# Side-chain replacements in an antibody Fv against a MarR family regulator

The binder covers a patch of helix and loop on a DNA-binding MarR family transcriptional regulator from Burkholderiaceae. The patch takes in a serine-rich loop, a helix bearing several arginines, and the C-terminal end of the chain shown.

Target sequence: MTHAENVSDLVILGNLVQEFVNHVSHTQGKTLAALTDASVTLQQVLLLRRLASSSESTPSALAEQMHMSLPAVSQMVERLFQLDLVSRIDSPDDRRKKQLSVTRHGRALLRRIAEARTADYAAGIASLSPGVRTALARVLEDALKEL

Starting Fv: VH: EVQLVESGGGLIQPGGSLRLSCAASGLTKIKKDMSWVRQAPGKGLEWVSVITRSGNTYYADSVKGRFTISRDNSKNTLYLQMNSLRAEDTAVYYCARGSKKFESWGQGTLVTVSS VL: DIQMTQSPSSLSASVGDRVTITCQASQDVDRELNWYQQKPGKAPKLLIYDAKKLKTGVPSRFSGSGSGTDFTFTISSLQPEDIATYYCQQGYNNPVTFGQGTRLEIK

Co-folded model of the target and the binder:
């Protein structure tokens, strides 16, 4: 396979993934309702998920990871702080450094959003044949091991 | 399948240095949160260090200032430079994928620090 | 640091028995609690994460429950291949910490 062919194959697969997600997302609207009910944006949820799943929790690291300016991340963090979804704690390496952490309320919100997204996806894939669902599950499990 | 293979362990005297390596298989990417976790003989598990996806590093108090975690993404390899080794650093050292849960583990490499 | 205390430290059980191991955190860890199996001479293996979610490929006889400070790990019907030491681990606060382990043997 040439480099150009490998890039083309990745774009084709990326388009398939994008089309699949568009067809199966938000089929019952539960994800959008959960975001609206909690008065949070998708970007805020993504920031919370990164904080919950990683030891990295400084505003500058988050800005880099999310491809946002530091002022924009700082404004987002302040909003999440006002909603009691994040807090500041001491760094494990240096007690004078503060790290961001997800509160118990923030973790509960992440669980609600994840449950809503799962419900929308489950409804969206329900029309697939059992054989297609089984094959898809196997491929996704294998892919997640590589990611 | 995720595969991690540690190497570089051995017998060393107190005050010495060792560098541990953790090679990931070609399908496994180490541009993720990656940790070292150790287990003294007959004892439990202790987190040692993490390098985050963005490259920030953190250390347990017991090794801070003596150990350095690093990563070479082009070689798909994680490293732990261990300096000023002490007897209490004797352990099997595992590399693991993750920082708050450890999804995949290598087989471990034994470091023995003995006078 | 959050201290994790497992009970019992060791136990023996017969094939087919239900086995229960408990883990207590020194402070609230919500549901950020993981369980690992370590067979003799081998690396640990993640079995359960977020207190109760089974890792892909883990047999259904394994389960976990709890939130806050008190957690339970259960093997519904012990099999000979389940001989191992089991560890709980909190991922709520840095540094992440492990329980002291529970050594499980077959009678």
């Amino acid at each position: 396979m040439t480099h150009a062919e490998n890039v083309s194959d990745l774009v084709i697969l990326g388009n398939l993934v994008q089309e699949f997600v568009n067809h199966v997302s938000h089929t019952q609207g539960k994800t959008l309702a959960a975001l609206t009910d909690a008065s949070v944006t998708l970007q805020q949820v993504l920031l919370l998920r990164r904080l919950a799943s990683s030891s990295e929790s400084t505003p500058s690291a988050l800005a880099e990871q999310m491809h946002m300016s530091l002022p924009a991340v700082s404004q987002m963090v302040e909003r999440l702080f006002q909603l009691d979804l994040v807090s500041r704690i001491d760094s494990p390496d240096d007690r004078r450094k503060k790290q961001l952490s997800v509160t118990r309320h923030g973790r509960a919100l992440l669980r609600r959003i994840a449950e809503a997204r799962t419900a929308d996806y489950a409804a969206g894939i329900a029309s697939l044949s059992p054989g297609v669902r089984t094959a898809l599950a196997r491929v996704l499990e294998d892919a997640l091991k590589e990611l | 399948e995720v595969q991690l293979v540690e190497s570089g362990g051995g017998l060393i005297q107190p005050g010495g240095s060792l560098r541990l390596s953790c090679a990931a298989s070609g399908l496994t990417k180490i541009k993720k949160d990656m940790s070292w976790v150790r287990q003294a003989p007959g004892k439990g598990l202790e987190w040692v260090s993490v390098i985050t996806r963005s490259g920030n590093t953190y250390y347990a108090d017991s090794v801070k200032g003596r150990f350095t975690i690093s990563r070479d993404n082009s070689k798909n390899t994680l490293y732990l430079q261990m300096n000023s080794l002490r007897a209490e650093d004797t352990a099997v050292y595992y590399c693991a994928r993750g920082s708050k849960k450890f999804e995949s583990w290598g087989q471990g490499t034994l470091v023995t620090v003995s006078s | 640091d959050i201290q994790m205390t497992q009970s019992p430290s060791s136990l023996s059980a017969s094939v087919g028995d239900r086995v229960t191991i408990t883990c207590q955190a020194s402070q609230d860890v919500d549901r950020e609690l993981n369980w690992y199996q370590q067979k003799p001479g081998k690396a640990p293996k993640l079995l359960i994460y977020d207190a109760k979610k089974l890792k892909t490929g883990v047999p259904s006889r394994f389960s976990g429950s709890g939130s806050g400070t008190d957690f339970t790990f259960t093997i519904s019907s012990l099999q000979p291949e389940d001989i191992a030491t089991y560890y709980c681990q909190q991922g709520y606060n840095n540094p992440v910490t492990f329980g002291q382990g529970t050594r499980l043997e077959i009678k």

All structures and outcomes here are predictions, with no measured affinities behind them. Numbering runs sequentially along each chain. Each mutant is compared with the template, the best design up to that point.

## Heavy-chain Asp33Asn

Heavy-chain Asp33, in CDR-H1, hydrogen-bonds to target Ser54. The Asn mutant comes out far behind in the prediction and has no reliable binding pose. Asn is nearly the same shape, so the carboxylate itself probably matters, perhaps as a stronger hydrogen-bond acceptor.

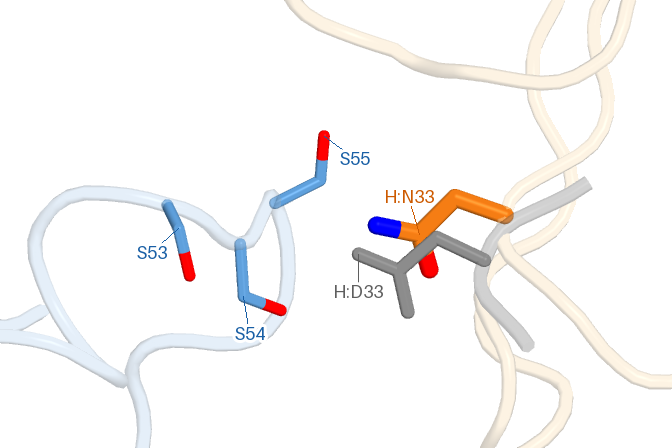
Heavy-chain Asp33Asn beside target Ser53, Ser54 and Ser55, with the old side chain gray, the new one orange and target residues blue. Throughout, dashed lines are the polar contacts of just the one model drawn; the text goes by what most predictions agree on, which may be fewer bonds.

## Light-chain Arg31Tyr

Light-chain Arg31, in CDR-L1, rests against target Arg111, bringing like charges together. With Tyr, the prediction is about level, and the template stays. The ring keeps the contact without the repulsion, which apparently costs little here.

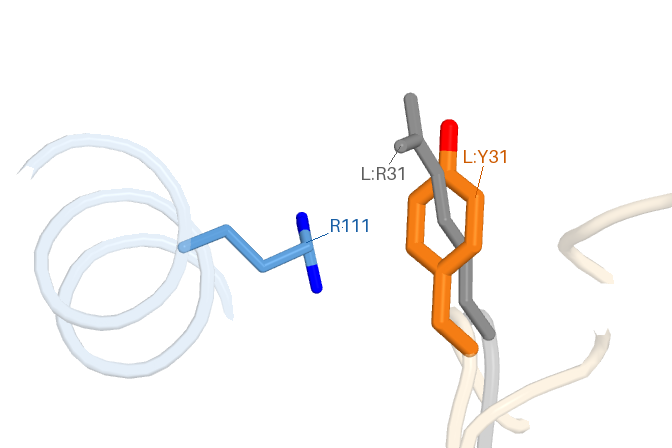
Light-chain Arg31Tyr beside target Arg111.

## Heavy-chain Ser54Arg, Thr57Asp and Ser99Asn

In CDR-H2, heavy-chain Ser54 hydrogen-bonds to target Glu56, while Thr57 grazes target Asp93. Heavy-chain Ser99, in CDR-H3, lies against target Ser55 and bonds to its backbone. Together the replacements come out far behind, with no dependable pose predicted. Enlarging both serines may disrupt close polar contacts, but no single change can be blamed.

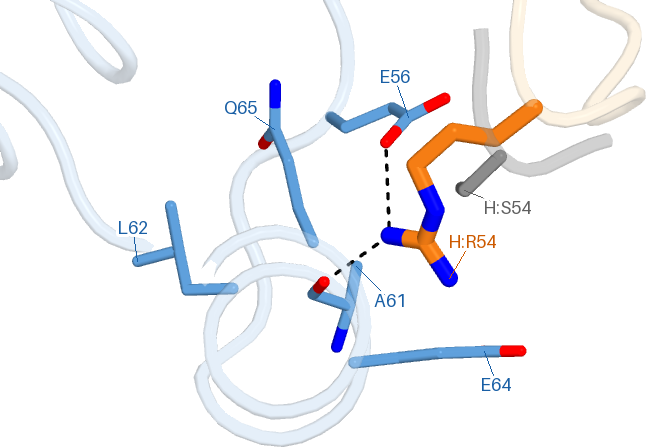
Heavy-chain Ser54Arg near target Glu56, Ala61, Glu64 and Gln65.

## Heavy-chain Ser99Ala

This replacement removes only the hydroxyl from heavy-chain Ser99, the partner of the target Ser55 backbone. The prediction puts the mutant far behind and cannot place it with confidence. Ala adds no bulk, so the lost hydrogen bonding is the likely cause.

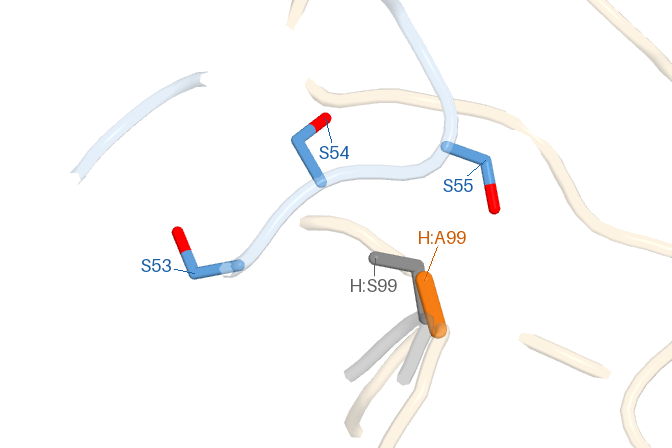
Heavy-chain Ser99Ala beside target Ser53, Ser54 and Ser55.

## Heavy-chain Asp33Gln and Ser99Phe, light-chain Arg31Tyr

Heavy-chain Asp33 and Ser99 hold target Ser54 and Ser55, respectively, and light-chain Arg31 meets target Arg111. This combination falls far behind in the prediction, without a trustworthy pose. Since Tyr31 alone is neutral, suspicion rests on the heavy-chain changes, which remove the carboxylate and hydroxyl facing the serine loop.

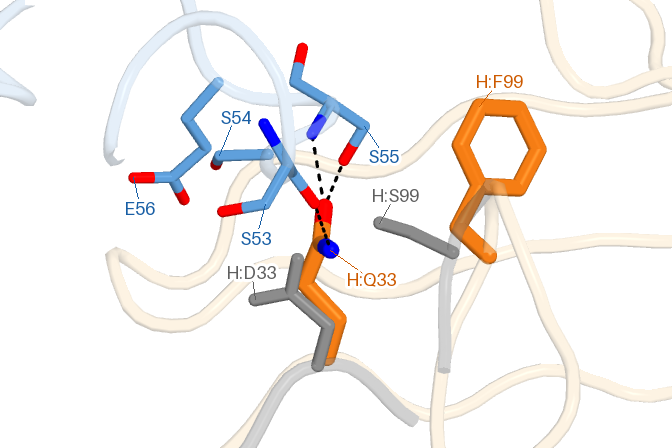
Heavy-chain Asp33Gln and Ser99Phe beside target Ser53 through Glu56.

## Heavy-chain Thr52Tyr, light-chain Glu32Tyr and Tyr92Trp

Heavy-chain Thr52 sits against target Ser55 and Glu56, hydrogen-bonding to the latter. Light-chain Glu32 and Tyr92 both contact target Arg107, Glu32 through a salt bridge. The mutant comes out far behind, and its predicted placement is uncertain. The larger aromatic side chains may crowd the interface, though their effects cannot be separated.

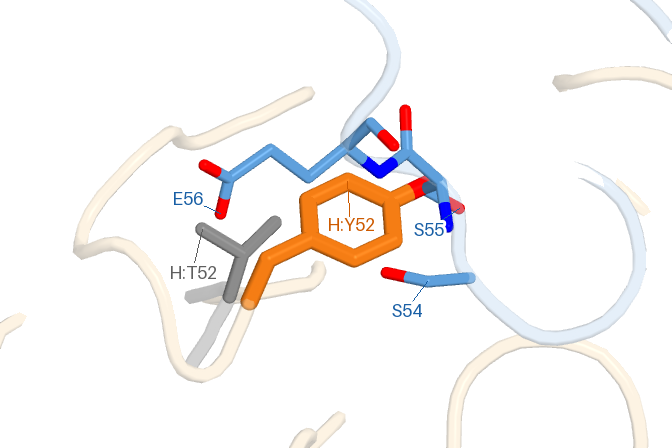
Heavy-chain Thr52Tyr, laid onto the template's pose, beside target Ser54, Ser55 and Glu56.

## Heavy-chain Ser54Ala, Gly55Trp and Tyr58Arg

Of these CDR-H2 residues, Ser54 bonds to target Glu56, Gly55 has no lasting contact, and Tyr58 brushes several target residues, including Pro92 and Gln99. The prediction leaves this mutant far behind, with no convincing pose. Losing the hydroxyl or the flexible glycine could be responsible, as could the new charge.

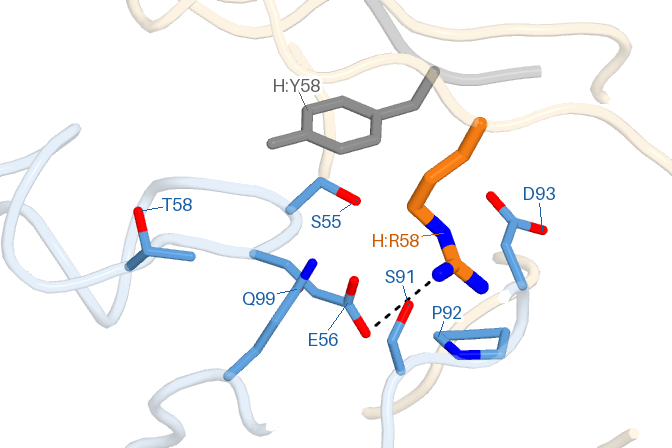
Heavy-chain Tyr58Arg near target Ser55, Glu56, Pro92, Asp93 and Gln99.

## Light-chain Tyr92Leu

Light-chain Tyr92, in CDR-L3, leans on target Arg107. The Leu mutant comes out ahead in the prediction and becomes the template.

Leu keeps that contact. Heavy-chain Asp33 gains a bond to the target Ser55 backbone, and heavy-chain Arg53 and Tyr58 settle against target Gln65 and Pro92, respectively. Heavy-chain Lys100 no longer lies close to the like charge of target Arg107, although light-chain Glu32 loses its salt bridge to that arginine. The smaller side chain may let the whole Fv seat better.

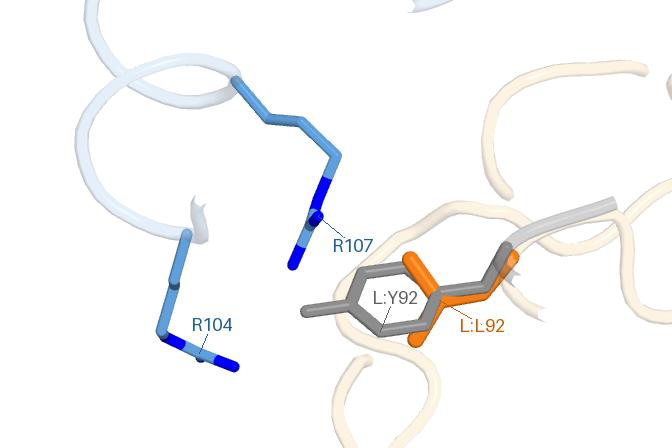
Light-chain Tyr92Leu beside target Arg104 and Arg107.

## Heavy-chain Ser99His

In the new template, heavy-chain Ser99 still bonds to the backbone of target Ser55. His comes out behind in the prediction. It hydrogen-bonds to that serine, but the backbone bond is gone, as is the one from heavy-chain Lys32 to the target Leu147 backbone. The ring probably cannot reproduce the geometry of a short hydroxyl side chain.

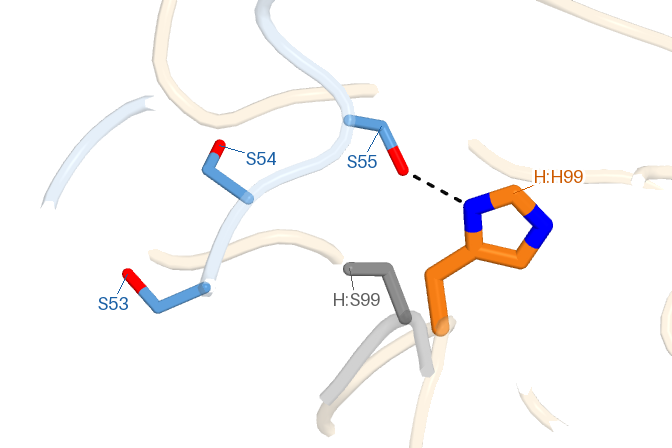
Heavy-chain Ser99His beside target Ser53, Ser54 and Ser55.

## Heavy-chain Gly26Leu, light-chain Arg31Tyr and Asn94Ser

Heavy-chain Gly26 makes no persistent contact, light-chain Arg31 adjoins target Arg111, and light-chain Asn94 skims target Ser55. The prediction puts this mutant ahead, and all three replacements enter the template.

Leu26 also lacks a steady contact, Tyr31 lies against target Arg111, and Ser94 lightly touches target Pro92. Heavy-chain Lys100 gains a bond to the target Ala52 backbone. Relief of charge repulsion may contribute, but Tyr31 alone is neutral in the starting design, so the source of the gain is unresolved.

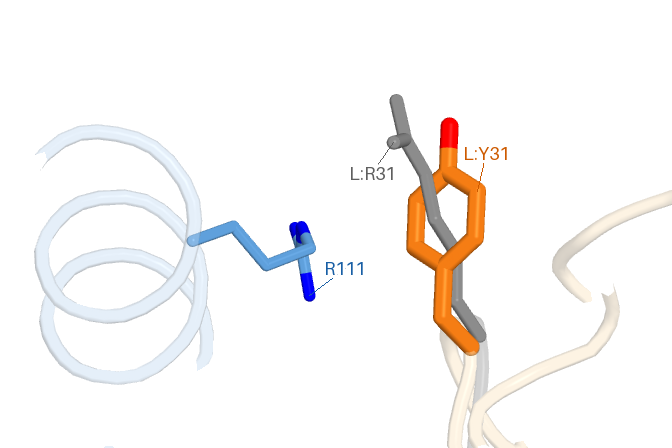
Light-chain Arg31Tyr beside target Arg111.

## Heavy-chain Asp33Leu, Arg53Glu and Ser54Asn

Heavy-chain Asp33 bonds to target Ser54 and the Ser55 backbone. Heavy-chain Arg53 contacts target Gln65 near the like-charged Arg50, and heavy-chain Ser54 bonds to target Glu56. This mutant ends up behind in the prediction.

Leu33 and Glu53 make only glancing contacts, and Asn54 touches target Glu56 without bonding. Heavy-chain Ser99 loses its backbone bond, and Tyr58 its contact with target Pro92. The lost interactions seem to outweigh any relief of repulsion.

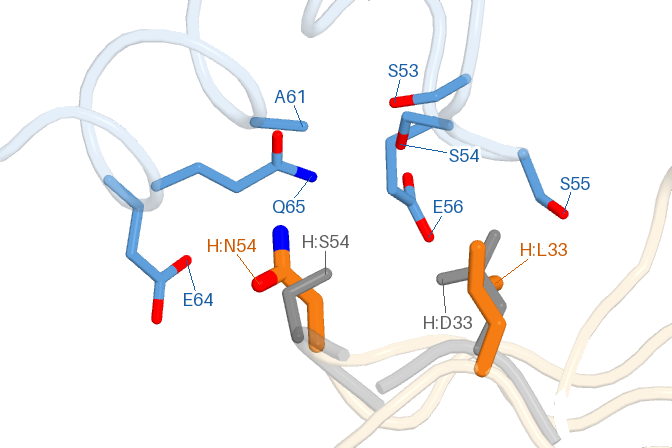
Heavy-chain Asp33Leu and Ser54Asn near target Ser53 through Glu56 and Gln65.

## Heavy-chain Tyr59Gln, light-chain Asp28Arg and Ser94Thr

Light-chain Asp28 forms a salt bridge with target Arg104, while heavy-chain Tyr59 and light-chain Ser94 just reach target Asp93 and Pro92, respectively. The predicted result is far behind the template.

Arg28 now faces a like charge, Gln59 has no steady contact, and Thr94 grazes target Ser55. Light-chain Asp30 loses its salt bridge to target Arg111, and heavy-chain Lys100 its bond to target Ala52. Charge reversal is the likeliest cause, though it is not isolated.

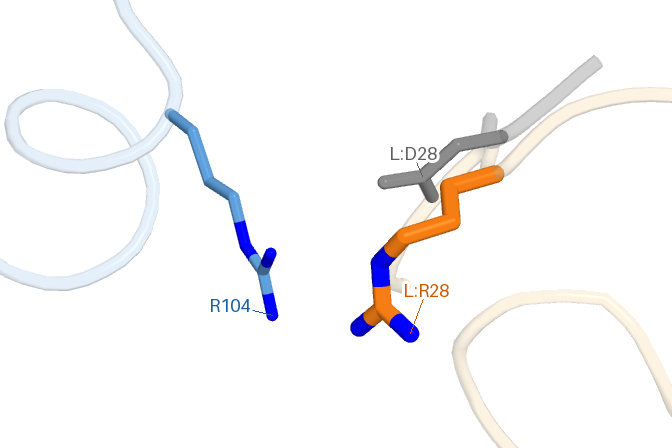
Light-chain Asp28Arg beside target Arg104.

## Heavy-chain Thr52Asp, Asn56Tyr and Lys100Leu

Heavy-chain Thr52 and Asn56 both hydrogen-bond to target Glu56, and heavy-chain Lys100 bonds to the backbone of target Leu51 and Ala52. The mutant comes out far behind in the prediction.

Asp52 scarcely meets target Glu56, Tyr56 rests on target Ala61, and Leu100 lies against target Ser54 and Ser55. The original bonds vanish, along with those of heavy-chain Asp33. Packing seems a poor substitute for hydrogen-bond donors here.

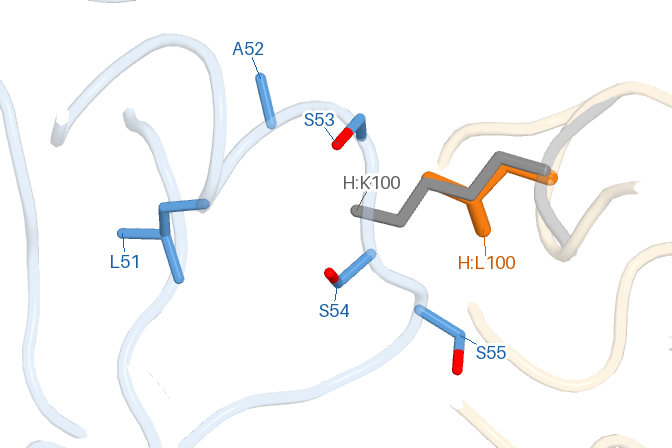
Heavy-chain Lys100Leu beside target Leu51 through Ser55.

## Heavy-chain Ser54Met and Arg97Phe, light-chain Glu32Leu

Heavy-chain Ser54 bonds to target Glu56, heavy-chain Arg97 bonds to the target Leu147 backbone, and light-chain Glu32 contacts target Arg107. These hydrophobic replacements land far behind in the prediction.

Met54 spreads across target Glu56, Ala61, Glu64 and Gln65, and Leu32 stays against target Arg107, but Phe97 has no lasting contact. Heavy-chain Tyr58 also loses its hold on target Pro92 and Gln99. The broader packing probably fails to repay the missing hydrogen bonds.

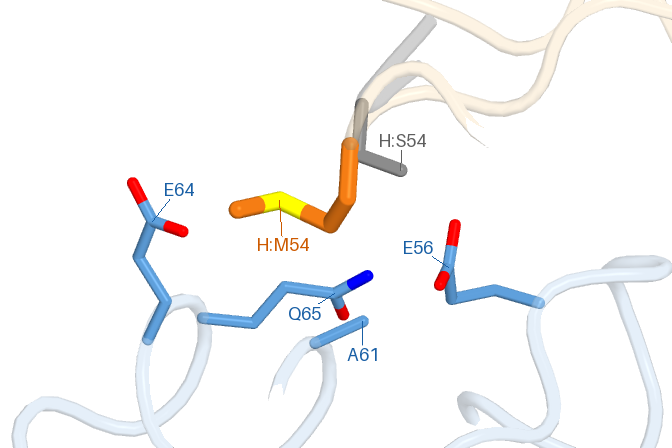
Heavy-chain Ser54Met beside target Glu56, Ala61, Glu64 and Gln65.

## Heavy-chain Ser54Lys

Here a long, positive side chain replaces heavy-chain Ser54, a hydrogen-bond partner of target Glu56. The prediction places the mutant far behind and yields no reliable pose. Charge complementarity is not enough, and the site probably needs the short reach of a serine hydroxyl.

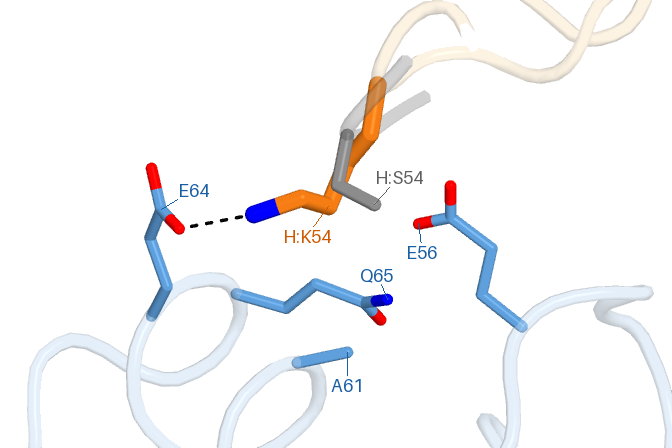
Heavy-chain Ser54Lys beside target Glu56, Ala61, Glu64 and Gln65.

## Heavy-chain Ser99Asp, light-chain Asp28Ser and Leu92His

Heavy-chain Ser99 bonds to target Ser55, light-chain Asp28 pairs with target Arg104, and light-chain Leu92 contacts target Arg107. In the prediction, the mutant trails far behind.

Asp99 bonds to target Ser54 and Ser55, His92 keeps its contact, and light-chain Glu32 regains its salt bridge. However, Ser28 lets go of target Arg104, and heavy-chain Asp33 loses its backbone bond. The missing charge pair, or competition between Asp99 and Asp33 for the same loop, may explain the loss.

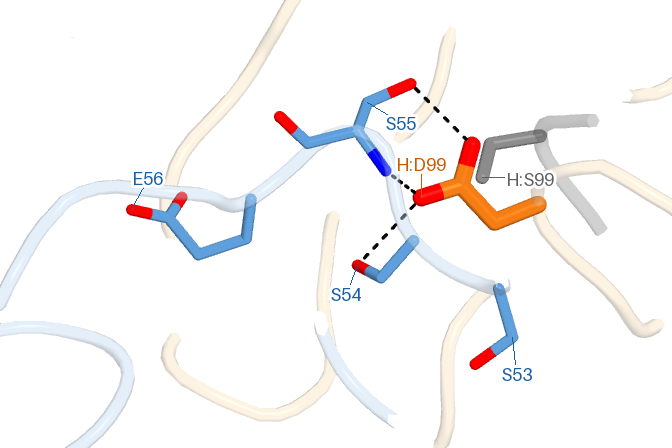
Heavy-chain Ser99Asp beside target Ser53 through Glu56.

## Heavy-chain Asp33Glu and Tyr58Glu, light-chain Leu92Ile

Heavy-chain Asp33 bonds to target Ser54 and Ser55, heavy-chain Tyr58 engages target Pro92 and Gln99, and light-chain Leu92 rests on target Arg107. The mutant comes out behind in the prediction.

Glu33 keeps the backbone bond but not the bond to target Ser54, Glu58 only brushes target Ser55, and Ile92 preserves its contact. Heavy-chain Ser99 loses its backbone bond. The longer acid and the missing ring are both plausible causes.

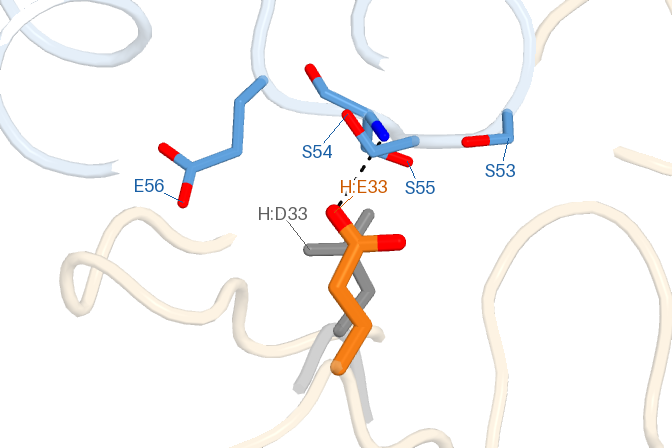
Heavy-chain Asp33Glu beside target Ser53 through Glu56.

## The final design and what the target favors

The best design carries heavy-chain Gly26Leu and light-chain Arg31Tyr, Tyr92Leu and Asn94Ser. It comes out far ahead of the start in the prediction, with moderate confidence in the modelled interface.

Final Fv: VH: EVQLVESGGGLIQPGGSLRLSCAASLLTKIKKDMSWVRQAPGKGLEWVSVITRSGNTYYADSVKGRFTISRDNSKNTLYLQMNSLRAEDTAVYYCARGSKKFESWGQGTLVTVSS VL: DIQMTQSPSSLSASVGDRVTITCQASQDVDYELNWYQQKPGKAPKLLIYDAKKLKTGVPSRFSGSGSGTDFTFTISSLQPEDIATYYCQQGLNSPVTFGQGTRLEIK

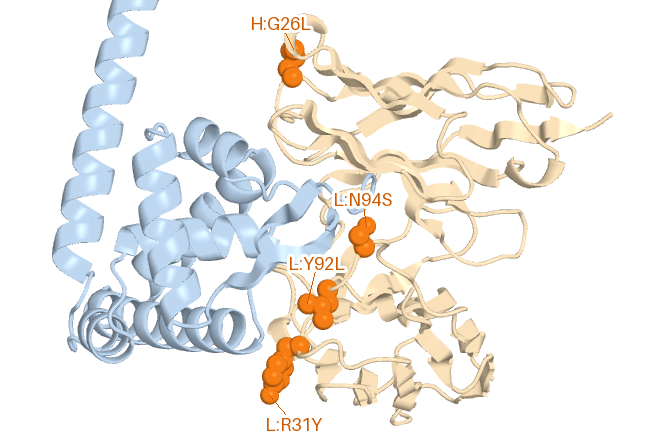
The final complex, with the target pale blue, the binder pale orange and side chains that differ from the start as orange spheres.

The predictions favor short, polar side chains around target Ser54, Ser55 and Glu56. Single replacements support Asp at heavy-chain 33 and Ser at heavy-chain 54 and 99. Combined mutants suggest, less firmly, keeping heavy-chain Thr52 and Asn56 for target Glu56, Tyr58 for target Pro92 and Gln99, and the basic Arg97 and Lys100 for the target backbone.

Toward target Arg104, Arg107 and Arg111, the modelled interface uses acids at light-chain 28 and 30. Leu is favored over Tyr at light-chain 92, while position 31 accepts Arg or Tyr. The predictions argue against a positive charge facing target Arg104, added bulk at the serine loop, and trading that loop's hydrogen bonds for hydrophobic contact.